HTH lysR-type domain-containing protein, from Loigolactobacillus rennini: MMQREFDYQLTLRLKRHGVFFGPGVVEVLQLVGQYGSLNAAAQKMGMSYNKAWRIIHHAEKQWAIPLITSSVGGANGGGTQLAPAAKVLIQRYLAFEAAAQQQVDQLFSHYFADIKIGMSEAQMHEK
Starting nanobody (each chain is numbered sequentially from its first residue): QVQLQESGGGLVQAGGSLRLSCAASGSDFSNSRMGWYRQAPGKQREFVAISYGEYIYIAGSVKGRFTISRDNAKNTVYLQMNSLEPEDTAVYYCNVRLGGRNYWGQGTQVTVSA

In silico complex, binder last:
Amino acid sequence: MMQREFDYQLTLRLKRHGVFFGPGVVEVLQLVGQYGSLNAAAQKMGMSYNKAWRIIHHAEKQWAIPLITSSVGGANGGGTQLAPAAKVLIQRYLAFEAAAQQQVDQLFSHYFADIKIGMSEAQMHEK
Amino acid sequence: QVQLQESGGGLVQAGGSLRLSCAASGSDFSNSRMGWYRQAPGKQREFVAISYGEYIYIAGSVKGRFTISRDNAKNTVYLQMNSLEPEDTAVYYCNVRLGGRNYWGQGTQVTVSA
Repeated sequence: MMQREFDYQLTLRLKRHGVFFGPGVVEVLQLVGQYGSLNAAAQKMGMSYNKAWRIIHHAEKQWAIPLITSSVGGANGGGTQLAPAAKVLIQRYLAFEAAAQQQVDQLFSHYFADIKIGMSEAQMHEK
Repeated sequence: QVQLQESGGGLVQAGGSLRLSCAASGSDFSNSRMGWYRQAPGKQREFVAISYGEYIYIAGSVKGRFTISRDNAKNTVYLQMNSLEPEDTAVYYCNVRLGGRNYWGQGTQVTVSA
């Protein structure tokens, strides 16, 4: 079943006035949640702090709700935490992506299971 | 080159437990989505669980019985399956999403006898 000659790639992005929430935004946010720091999240992704901030800010504008907040002071004097809405939206996005992947996998099998690399046009019509 | 190796499947009696493992190699998987799908004979492939950073999502059909965890130092994701039922009989597939690409293991058979 999983011994496929070729496979598919699925990328889901939410769109309003352009794409604003997808795998990249979700990754930045989950790293902020993990590390408590936007700078640390940006470093892990190999991008500048300013770029990471702009990605999150664009998503915040489109959602019209905060996705990150300033943390209260701690040993390092504060940092960045996920807002409650971001935790909910990440969970919803992951569920959406999982359900979509399950359905697309079935469709891919339905439409391509009998197609092989290098198959002639005549062979494609035998079924 | 990303490679996935599943293990831990087998035959178990209803009510028993199994722990599946999927070891990933060929990249840094600390930012990856790792998870499990399963497929019973004659049925559609079904989502089971995902681990992504601090976030976990588990299918409703196995919630409360299955848990997912990972060890990023070993690039390994685990599926702990408790209170197994005959309906859990399937080939279990590891799935890793990294850099916009999905990778699948070869699958490991789980058989739950009545």
Every structure and every binding outcome described here is computed; none has been measured.

## Mutant 1: G53H/R97F

With G53H/R97F, this binder is predicted to grip the target far worse than the reference, here the starting design, which therefore stays in place. Gly53 sits in CDR2 and only grazes the target's Gln30. Arg97, in CDR3, forms a salt bridge with the target's Glu97 and hydrogen-bonds to the backbone of its Leu10. Phenylalanine has no charge to offer Glu97, which may contribute to the loss. The model finds no dependable placement for this mutant, so its new contacts cannot be read, and the two mutations cannot be separated.

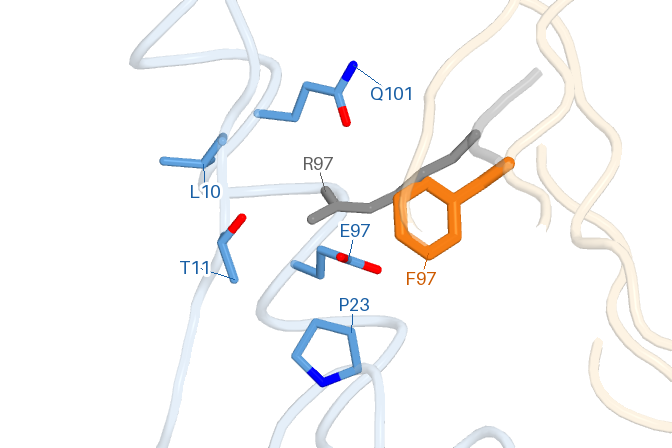
R97F beside the target's Leu10, Glu97 and Gln101, with the old side chain in gray, the new one in orange and target residues in blue. The close-ups each come from a single predicted structure, whose polar contacts are dashed; the text follows the consensus of the predictions, so the two can differ.

## Mutant 2: Y57F/R97Y

Following Y57F/R97Y, this binder is expected to bind the target less tightly than the reference, which is kept. Tyr57, in CDR2, lies against the target's Ala95 and Ala98. Y57F removes only a hydroxyl, while R97Y removes the positive charge that faces the target's Glu97. Losing that charge is a plausible cause, but the mutant's pose is too uncertain to show what either new side chain does.

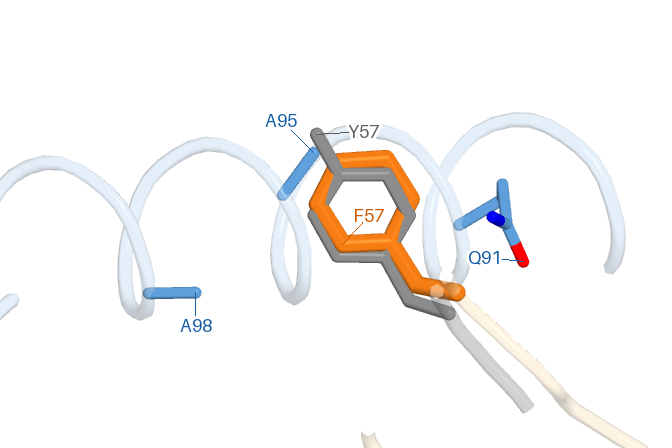
Y57F beside the target's Gln91, Ala95 and Ala98.

## Mutant 3: Y52K/R97F

The Y52K/R97F mutant's predicted binding underperforms the reference by a clear margin, and neither mutation is carried forward. Tyr52, in CDR2, rests on the target's Gln30 and Leu94. Lysine is charged and lacks an aromatic ring, so it is probably a poorer partner for Leu94. R97F again gives up the charge opposite the target's Glu97. Without a trustworthy pose, the share of each mutation stays open.

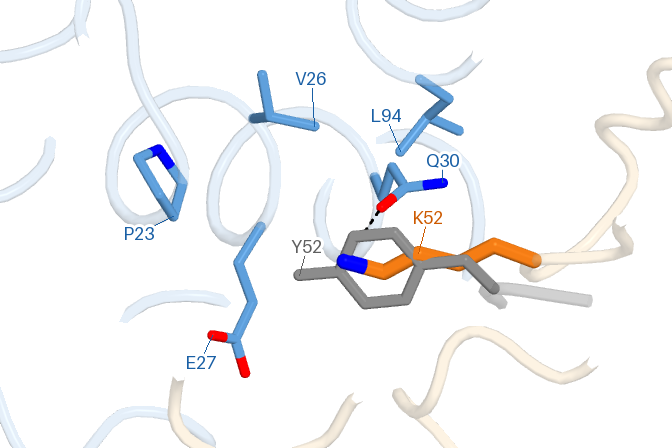
Y52K beside the target's Val26, Glu27, Gln30 and Leu94.

## Mutant 4: G53N/I56H

Per the model, G53N/I56H probably impairs recognition of the target severely, and the reference is unchanged. Both positions are in CDR2. Gly53 makes slight contact with the target's Gln30, and Ile56 hydrogen-bonds through its own backbone to the target's Gln91. That bond does not use the isoleucine side chain, so its loss would not follow directly from the change in chemistry. The mutant has no reliable pose, and the contacts leave the result unexplained.

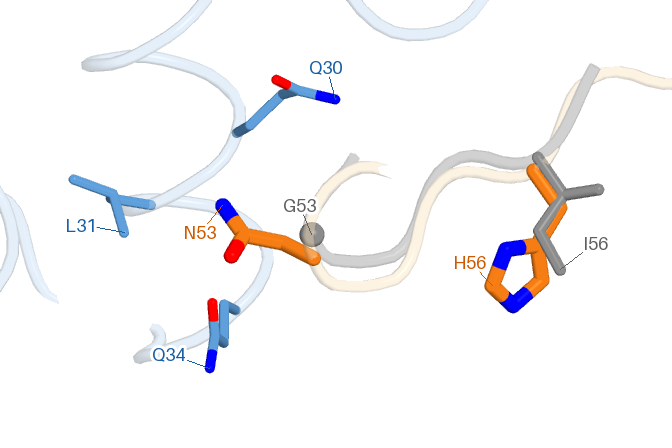
G53N and I56H, with the target's Gln30, Leu31 and Gln34.

## Mutant 5: Y55E/R97M

Predicted binding affinity following Y55E/R97M turns out far lower, so the reference stands. Tyr55, in CDR2, covers the target's Gln30, Lys87, Ile90 and Leu94. Glutamate could in principle attract Lys87, but a negative charge is a poor match for Ile90 and Leu94, which may outweigh that. R97M also removes the charge that pairs with the target's Glu97. The new contacts cannot be resolved, nor can the two effects.

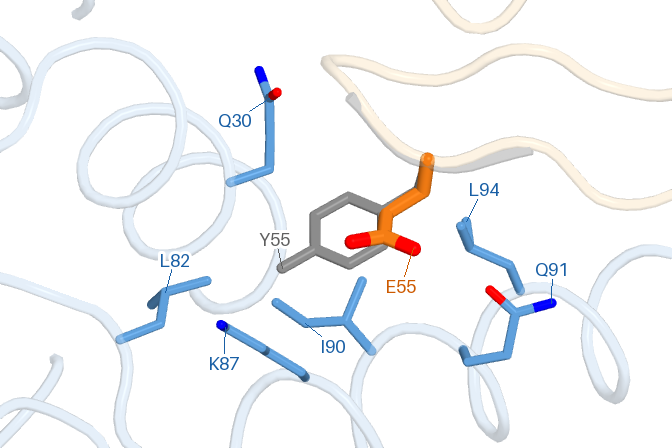
Y55E, with the mutant laid onto the earlier design's pose, near the target's Gln30, Lys87, Ile90 and Leu94.

## Mutant 6: N31K/Y52K

With N31K/Y52K, this binder is modelled to grip the target far worse, and it is set aside. Asn31, in CDR1, hydrogen-bonds to the target's Glu27 and touches its Leu31, while Tyr52 rests on Gln30 and Leu94. The pair puts two positive charges where there were none. Lysine might have suited Glu27, but it seems a weak substitute for the tyrosine ring near Leu94. No firm pose emerges to test that reading.

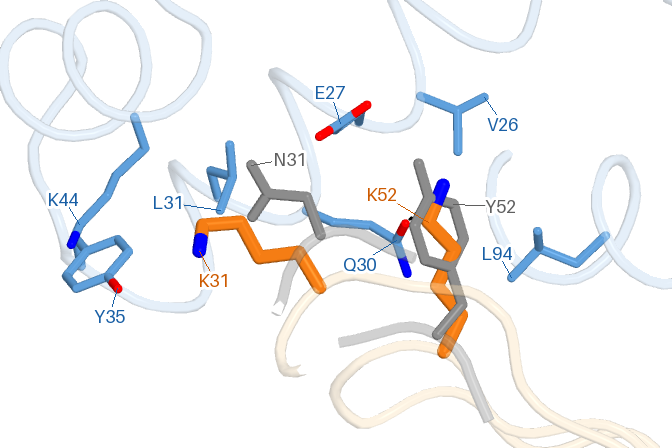
N31K and Y52K, with the target's Glu27, Gln30, Leu31, Lys44 and Leu94.

## Mutant 7: S30F/Y55F

Following S30F/Y55F, this binder is predicted to bind the target far more tightly, and it becomes the new reference. Ser30, in CDR1, hydrogen-bonds to the target's Lys44. Phe30 instead lies against Leu31, Gln34, Tyr35 and Lys44, with a backbone hydrogen bond to Gln34. Phe55 keeps all of Tyr55's contacts and adds Leu82. Asn31 also gains a hydrogen bond to Gln30. More nonpolar surface in contact is the likely benefit, though this mutant cannot divide the gain between the two mutations.

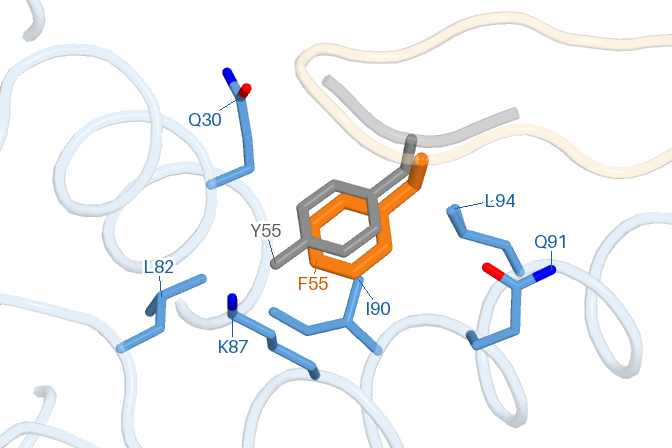
Y55F beside the target's Gln30, Leu82, Lys87, Ile90 and Leu94.

## Mutant 8: N31L/Y57N

The N31L/Y57N mutant's predicted binding falls far short of the new reference, which is retained. Asn31 now hydrogen-bonds to the target's Glu27 and Gln30. Leu31 cannot do so through its side chain; it touches Gln30 and Ile90 and keeps only a backbone hydrogen bond to Gln30. Asn57 gives up Ala95 and Ala98 for a slight contact with Gln102. The whole pose shifts, and the salt bridge from the binder's Asp28 to the target's Lys44 disappears. Lost polar pairing at position 31 is one probable factor among several.

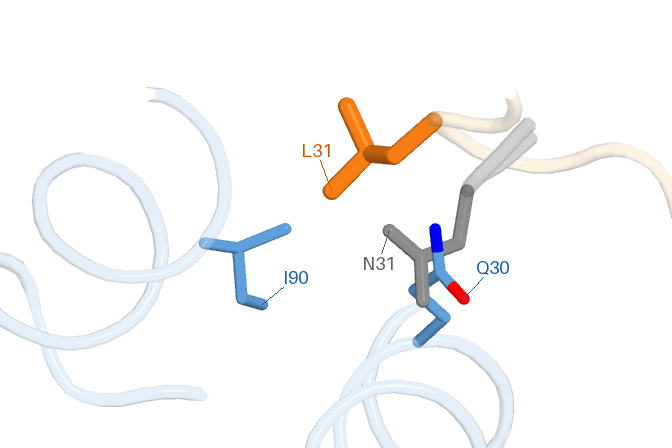
N31L near the target's Gln30 and Ile90, with the old binder laid onto the new pose.

## Mutant 9: N31Y/G53S

Per the model, N31Y/G53S probably impairs recognition of the target badly, leaving the reference in place. Tyr31 touches the target's Leu31 and Lys44 but loses the hydrogen bonds to Glu27 and Gln30. Ser53, by contrast, gains hydrogen bonds to Gln30 and Gln34. These evidently do not compensate in the prediction. The backbone hydrogen bonds from the binder's Phe30 to Gln34 and from its Arg45 to Gln102 are lost too, perhaps because the bulkier Tyr31 disturbs the fit.

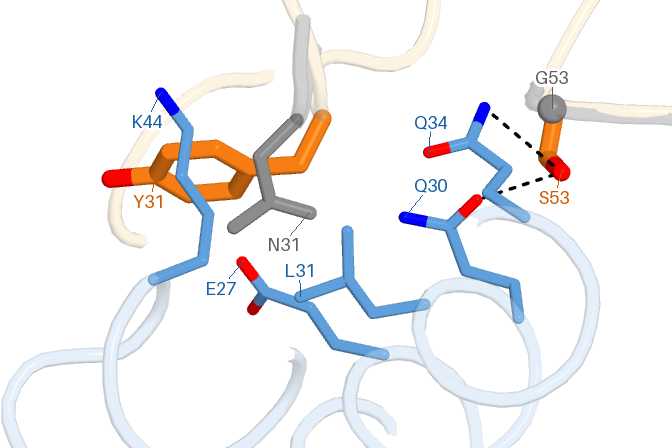
N31Y and G53S, with the target's Glu27, Gln30, Leu31, Gln34 and Lys44.

## Mutant 10: N31I/Y57H

Predicted binding affinity following N31I/Y57H turns out far lower, and the reference does not change. Isoleucine has no polar group with which to replace Asn31's hydrogen bonds to the target's Glu27 and Gln30, a likely part of the cost. Y57H replaces a large ring lying against Ala95 and Ala98 with a smaller, more polar one. With no confident placement, it is unclear which of these matters more.

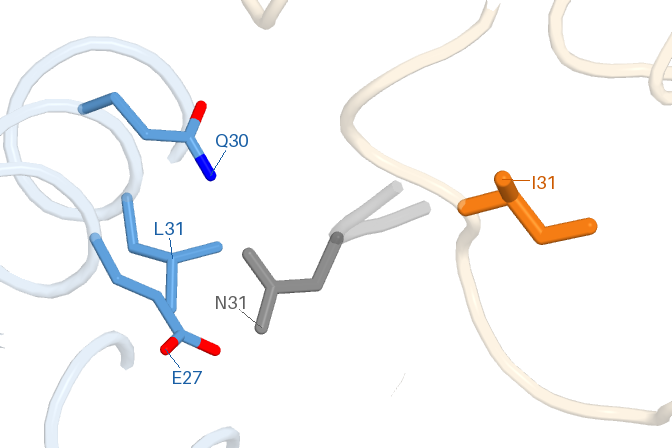
N31I, with the mutant laid onto the earlier design's pose, near the target's Glu27, Gln30 and Leu31.

## Mutant 11: F30S/R97Y

With F30S/R97Y, this binder is predicted to grip the target about the same, so the reference is kept. Ser30 gives up the contacts with the target's Leu31 and Tyr35, but it retains the backbone hydrogen bond to Gln34 and regains one to Lys44. Tyr97 loses the salt bridge with Glu97 and only brushes Pro23. Asn31 also loses its hydrogen bond to Gln30. The contacts suggest a loss that the prediction does not show. Neither Phe30 nor Arg97 therefore looks indispensable here, unless one change offsets the other.

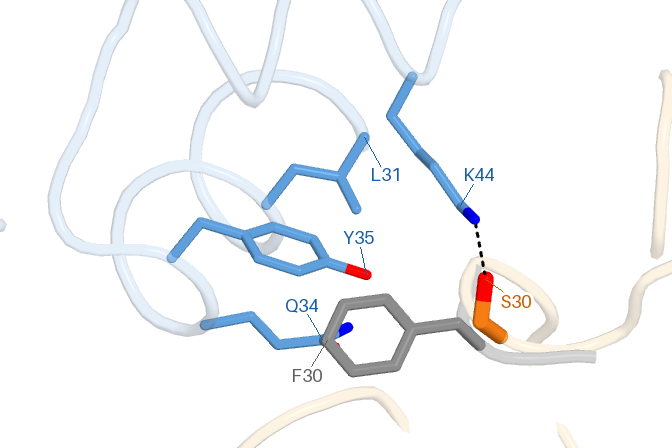
F30S beside the target's Leu31, Gln34, Tyr35 and Lys44.

## Mutant 12: F55Y/I56T

Following F55Y/I56T, this binder is expected to bind the target much less tightly, and the reference remains. Tyr55 keeps the target's Lys87, Ile90 and Leu94 but loses Gln30 and Leu82. Thr56 preserves the backbone hydrogen bond to Gln91. The salt bridge from the binder's Glu54 to Lys87 also goes. The added hydroxyl probably suits this largely nonpolar contact less well than plain phenylalanine, although I56T was changed at the same time.

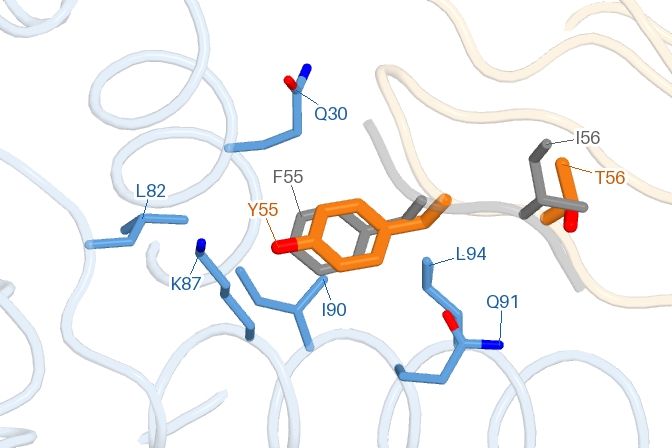
F55Y and I56T, with the target's Gln30, Leu82, Lys87, Ile90, Gln91 and Leu94.

## Mutant 13: I56T/Y57V

The I56T/Y57V mutant's predicted binding outperforms the reference clearly, and both mutations are carried forward. Thr56 again keeps the backbone hydrogen bond to the target's Gln91. Val57 trades Tyr57's contact with Ala98 for one with Leu94, while still touching Ala95. A compact nonpolar side chain plausibly suits these neighbors. The binder's Arg45 also gains a salt bridge with Asp7. Because I56T is tolerated here, F55Y becomes the likelier culprit in the previous mutant.

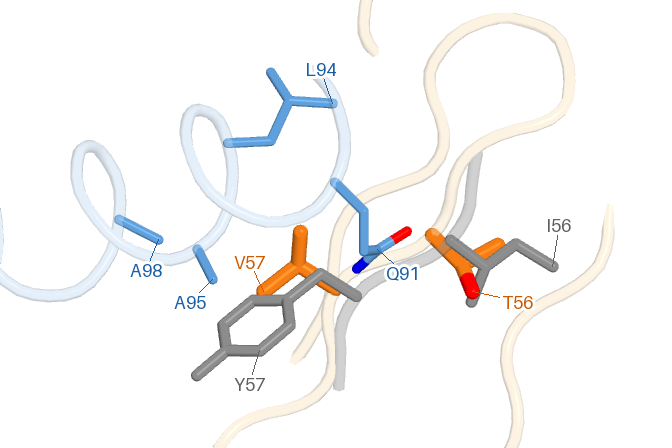
I56T and Y57V, with the target's Gln91, Leu94, Ala95 and Ala98.

## Mutant 14: F30S/Y52K

Per the model, F30S/Y52K probably impairs recognition of the target severely, so the reference holds. Lys52 forms a hydrogen bond to the target's Gln30 but no longer touches Leu94. Ser30 keeps only slight contact with Lys44. Since F30S was tolerated alongside R97Y, Y52K is the stronger suspect, probably through the lost aromatic contact with Leu94. That comparison was made in an earlier reference, so the inference is tentative.

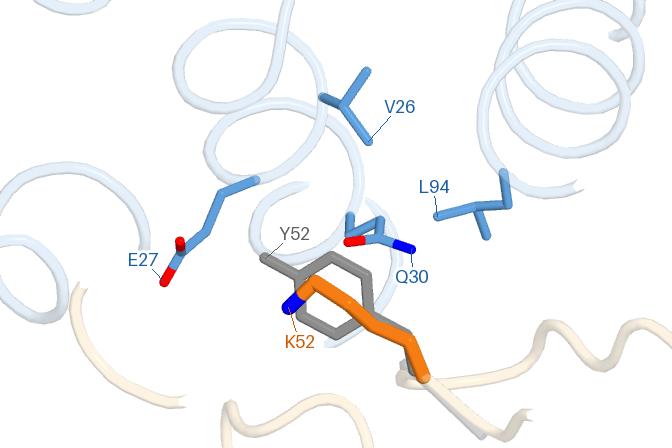
Y52K beside the target's Val26, Glu27, Gln30 and Leu94.

## Mutant 15: F55Q/T56H

Predicted binding affinity following F55Q/T56H turns out far lower, and neither mutation is kept. Gln55 gains a hydrogen bond to the target's Gln91 but loses Leu82 and Leu94, as expected when a polar chain replaces a nonpolar ring. His56 barely meets Gln91 and loses the backbone hydrogen bond there. Asn31's hydrogen bond to Gln30 and Arg45's salt bridge with Asp7 vanish as well, so the damage is not confined to one position.

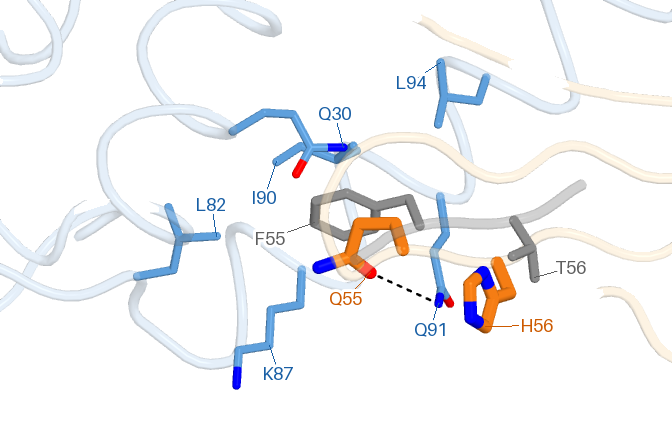
F55Q and T56H, with the target's Gln30, Leu82, Lys87, Ile90, Gln91 and Leu94.

## Mutant 16: N31H/V57W

With N31H/V57W, this binder is predicted to grip the target far worse, and the reference stays. His31 still touches the target's Leu31 but loses the hydrogen bonds to Glu27 and Gln30. Trp57 keeps Ala95 and loses Leu94, so its greater size brings no wider contact. Arg45 loses its salt bridge with Asp7 and its backbone hydrogen bond to Gln102. Tryptophan may simply be too bulky at position 57, but N31H could account for much of the drop.

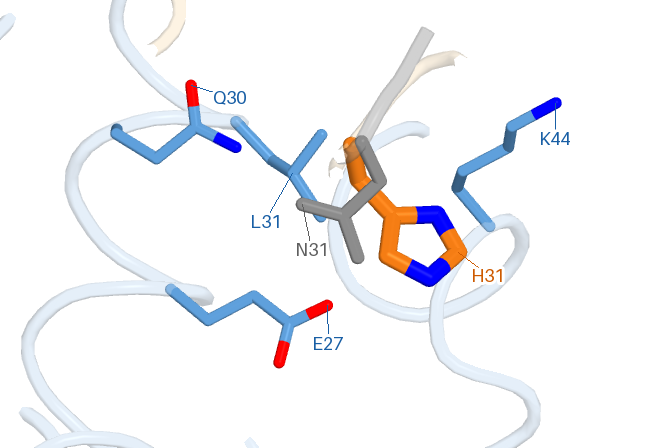
N31H beside the target's Glu27, Gln30, Leu31 and Lys44.

## Mutant 17: F30Y/F55W

Following F30Y/F55W, this binder is expected to bind the target less tightly, and the reference is unchanged. Trp55 keeps every contact of Phe55 and adds a hydrogen bond to the backbone of the target's Lys87. Tyr30, however, retains only Gln34, and Asn31 loses its hydrogen bonds to Glu27 and Gln30. The losses in CDR1 fit the prediction better than anything seen at position 55, though the two mutations remain entangled.

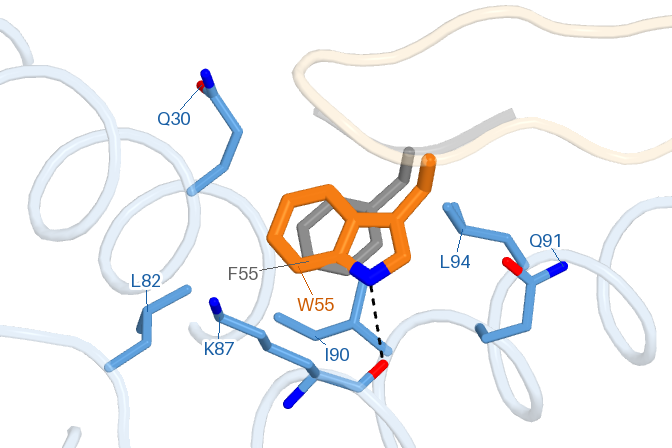
F55W beside the target's Gln30, Leu82, Lys87, Ile90, Gln91 and Leu94.

## Mutant 18: Y52I/G53N

The Y52I/G53N mutant's predicted binding underperforms the reference by a wide margin, and it is not adopted. Ile52 still touches the target's Gln30 and Leu94, and Asn53 makes the same slight contacts as Gly53, with Gln30 and Gln34. The losses lie elsewhere: Asp28's salt bridge with Lys44, Phe30's backbone hydrogen bond to Gln34, and Gln44's hydrogen bond to Ser109. The local contacts do not explain so large a drop.

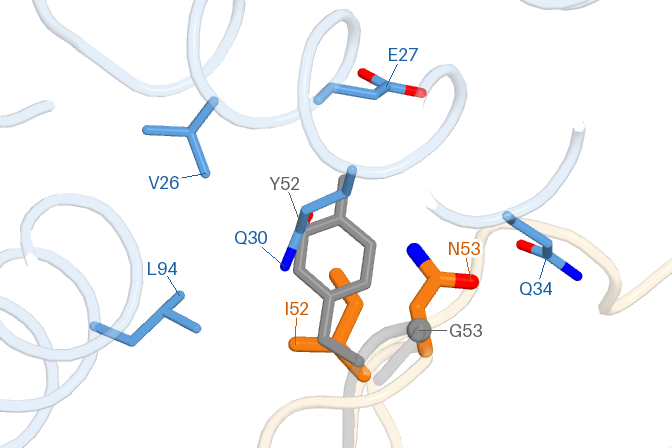
Y52I and G53N, with the target's Val26, Glu27, Gln30, Gln34 and Leu94.

## Final design

The overall best is the mutant carrying S30F/Y55F/I56T/Y57V, predicted to bind far better than the starting design: QVQLQESGGGLVQAGGSLRLSCAASGSDFFNSRMGWYRQAPGKQREFVAISYGEFTVIAGSVKGRFTISRDNAKNTVYLQMNSLEPEDTAVYYCNVRLGGRNYWGQGTQVTVSA

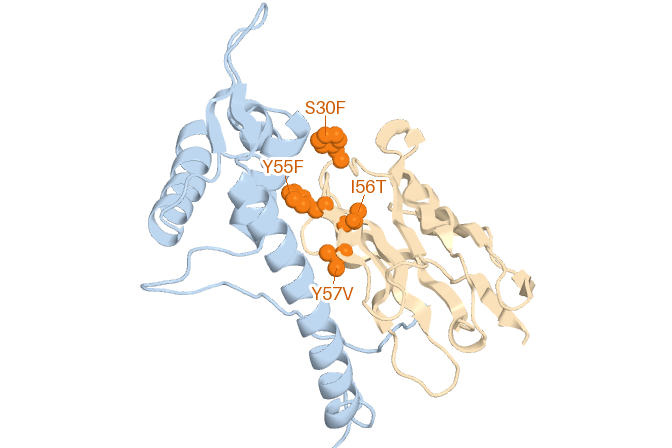
The whole final complex, with the target in pale blue, the binder in pale orange and the side chains that differ from the start as orange spheres.

## What this target wants from a binder

The predictions favor a nonpolar aromatic side chain at binder position 55, where phenylalanine covers the target's Gln30, Leu82, Lys87, Ile90, Gln91 and Leu94. Glutamate, glutamine and a return to tyrosine all accompany large predicted losses, and tryptophan a smaller one, each alongside a second mutation.

Position 31 favors asparagine, which hydrogen-bonds to the target's Glu27 and Gln30. Lysine, leucine, tyrosine, isoleucine and histidine all appear in much weaker predicted mutants. Position 52 favors tyrosine against Gln30 and Leu94; lysine looks unsuitable, and isoleucine is doubtful. Glycine is the safest choice at position 53, since histidine, asparagine and serine appear only in mutants with large predicted losses, though never alone.

At position 57, compact valine against Leu94 and Ala95 is favored over the polar or bulky alternatives tried. Threonine works at position 56, where the backbone makes the key contact; histidine is best avoided. Phenylalanine at position 30 belongs to the best design, but serine's near-equal showing in one pairing means its own value is unsettled. Arginine at position 97 answers the target's Glu97, and most replacements coincide with weaker predicted binding, yet tyrosine was once tolerated.

Arg33, Arg45 and Phe47 also line the predicted interface, with the two arginines facing acidic target residues. They were never varied, so keeping them is prudent rather than proven.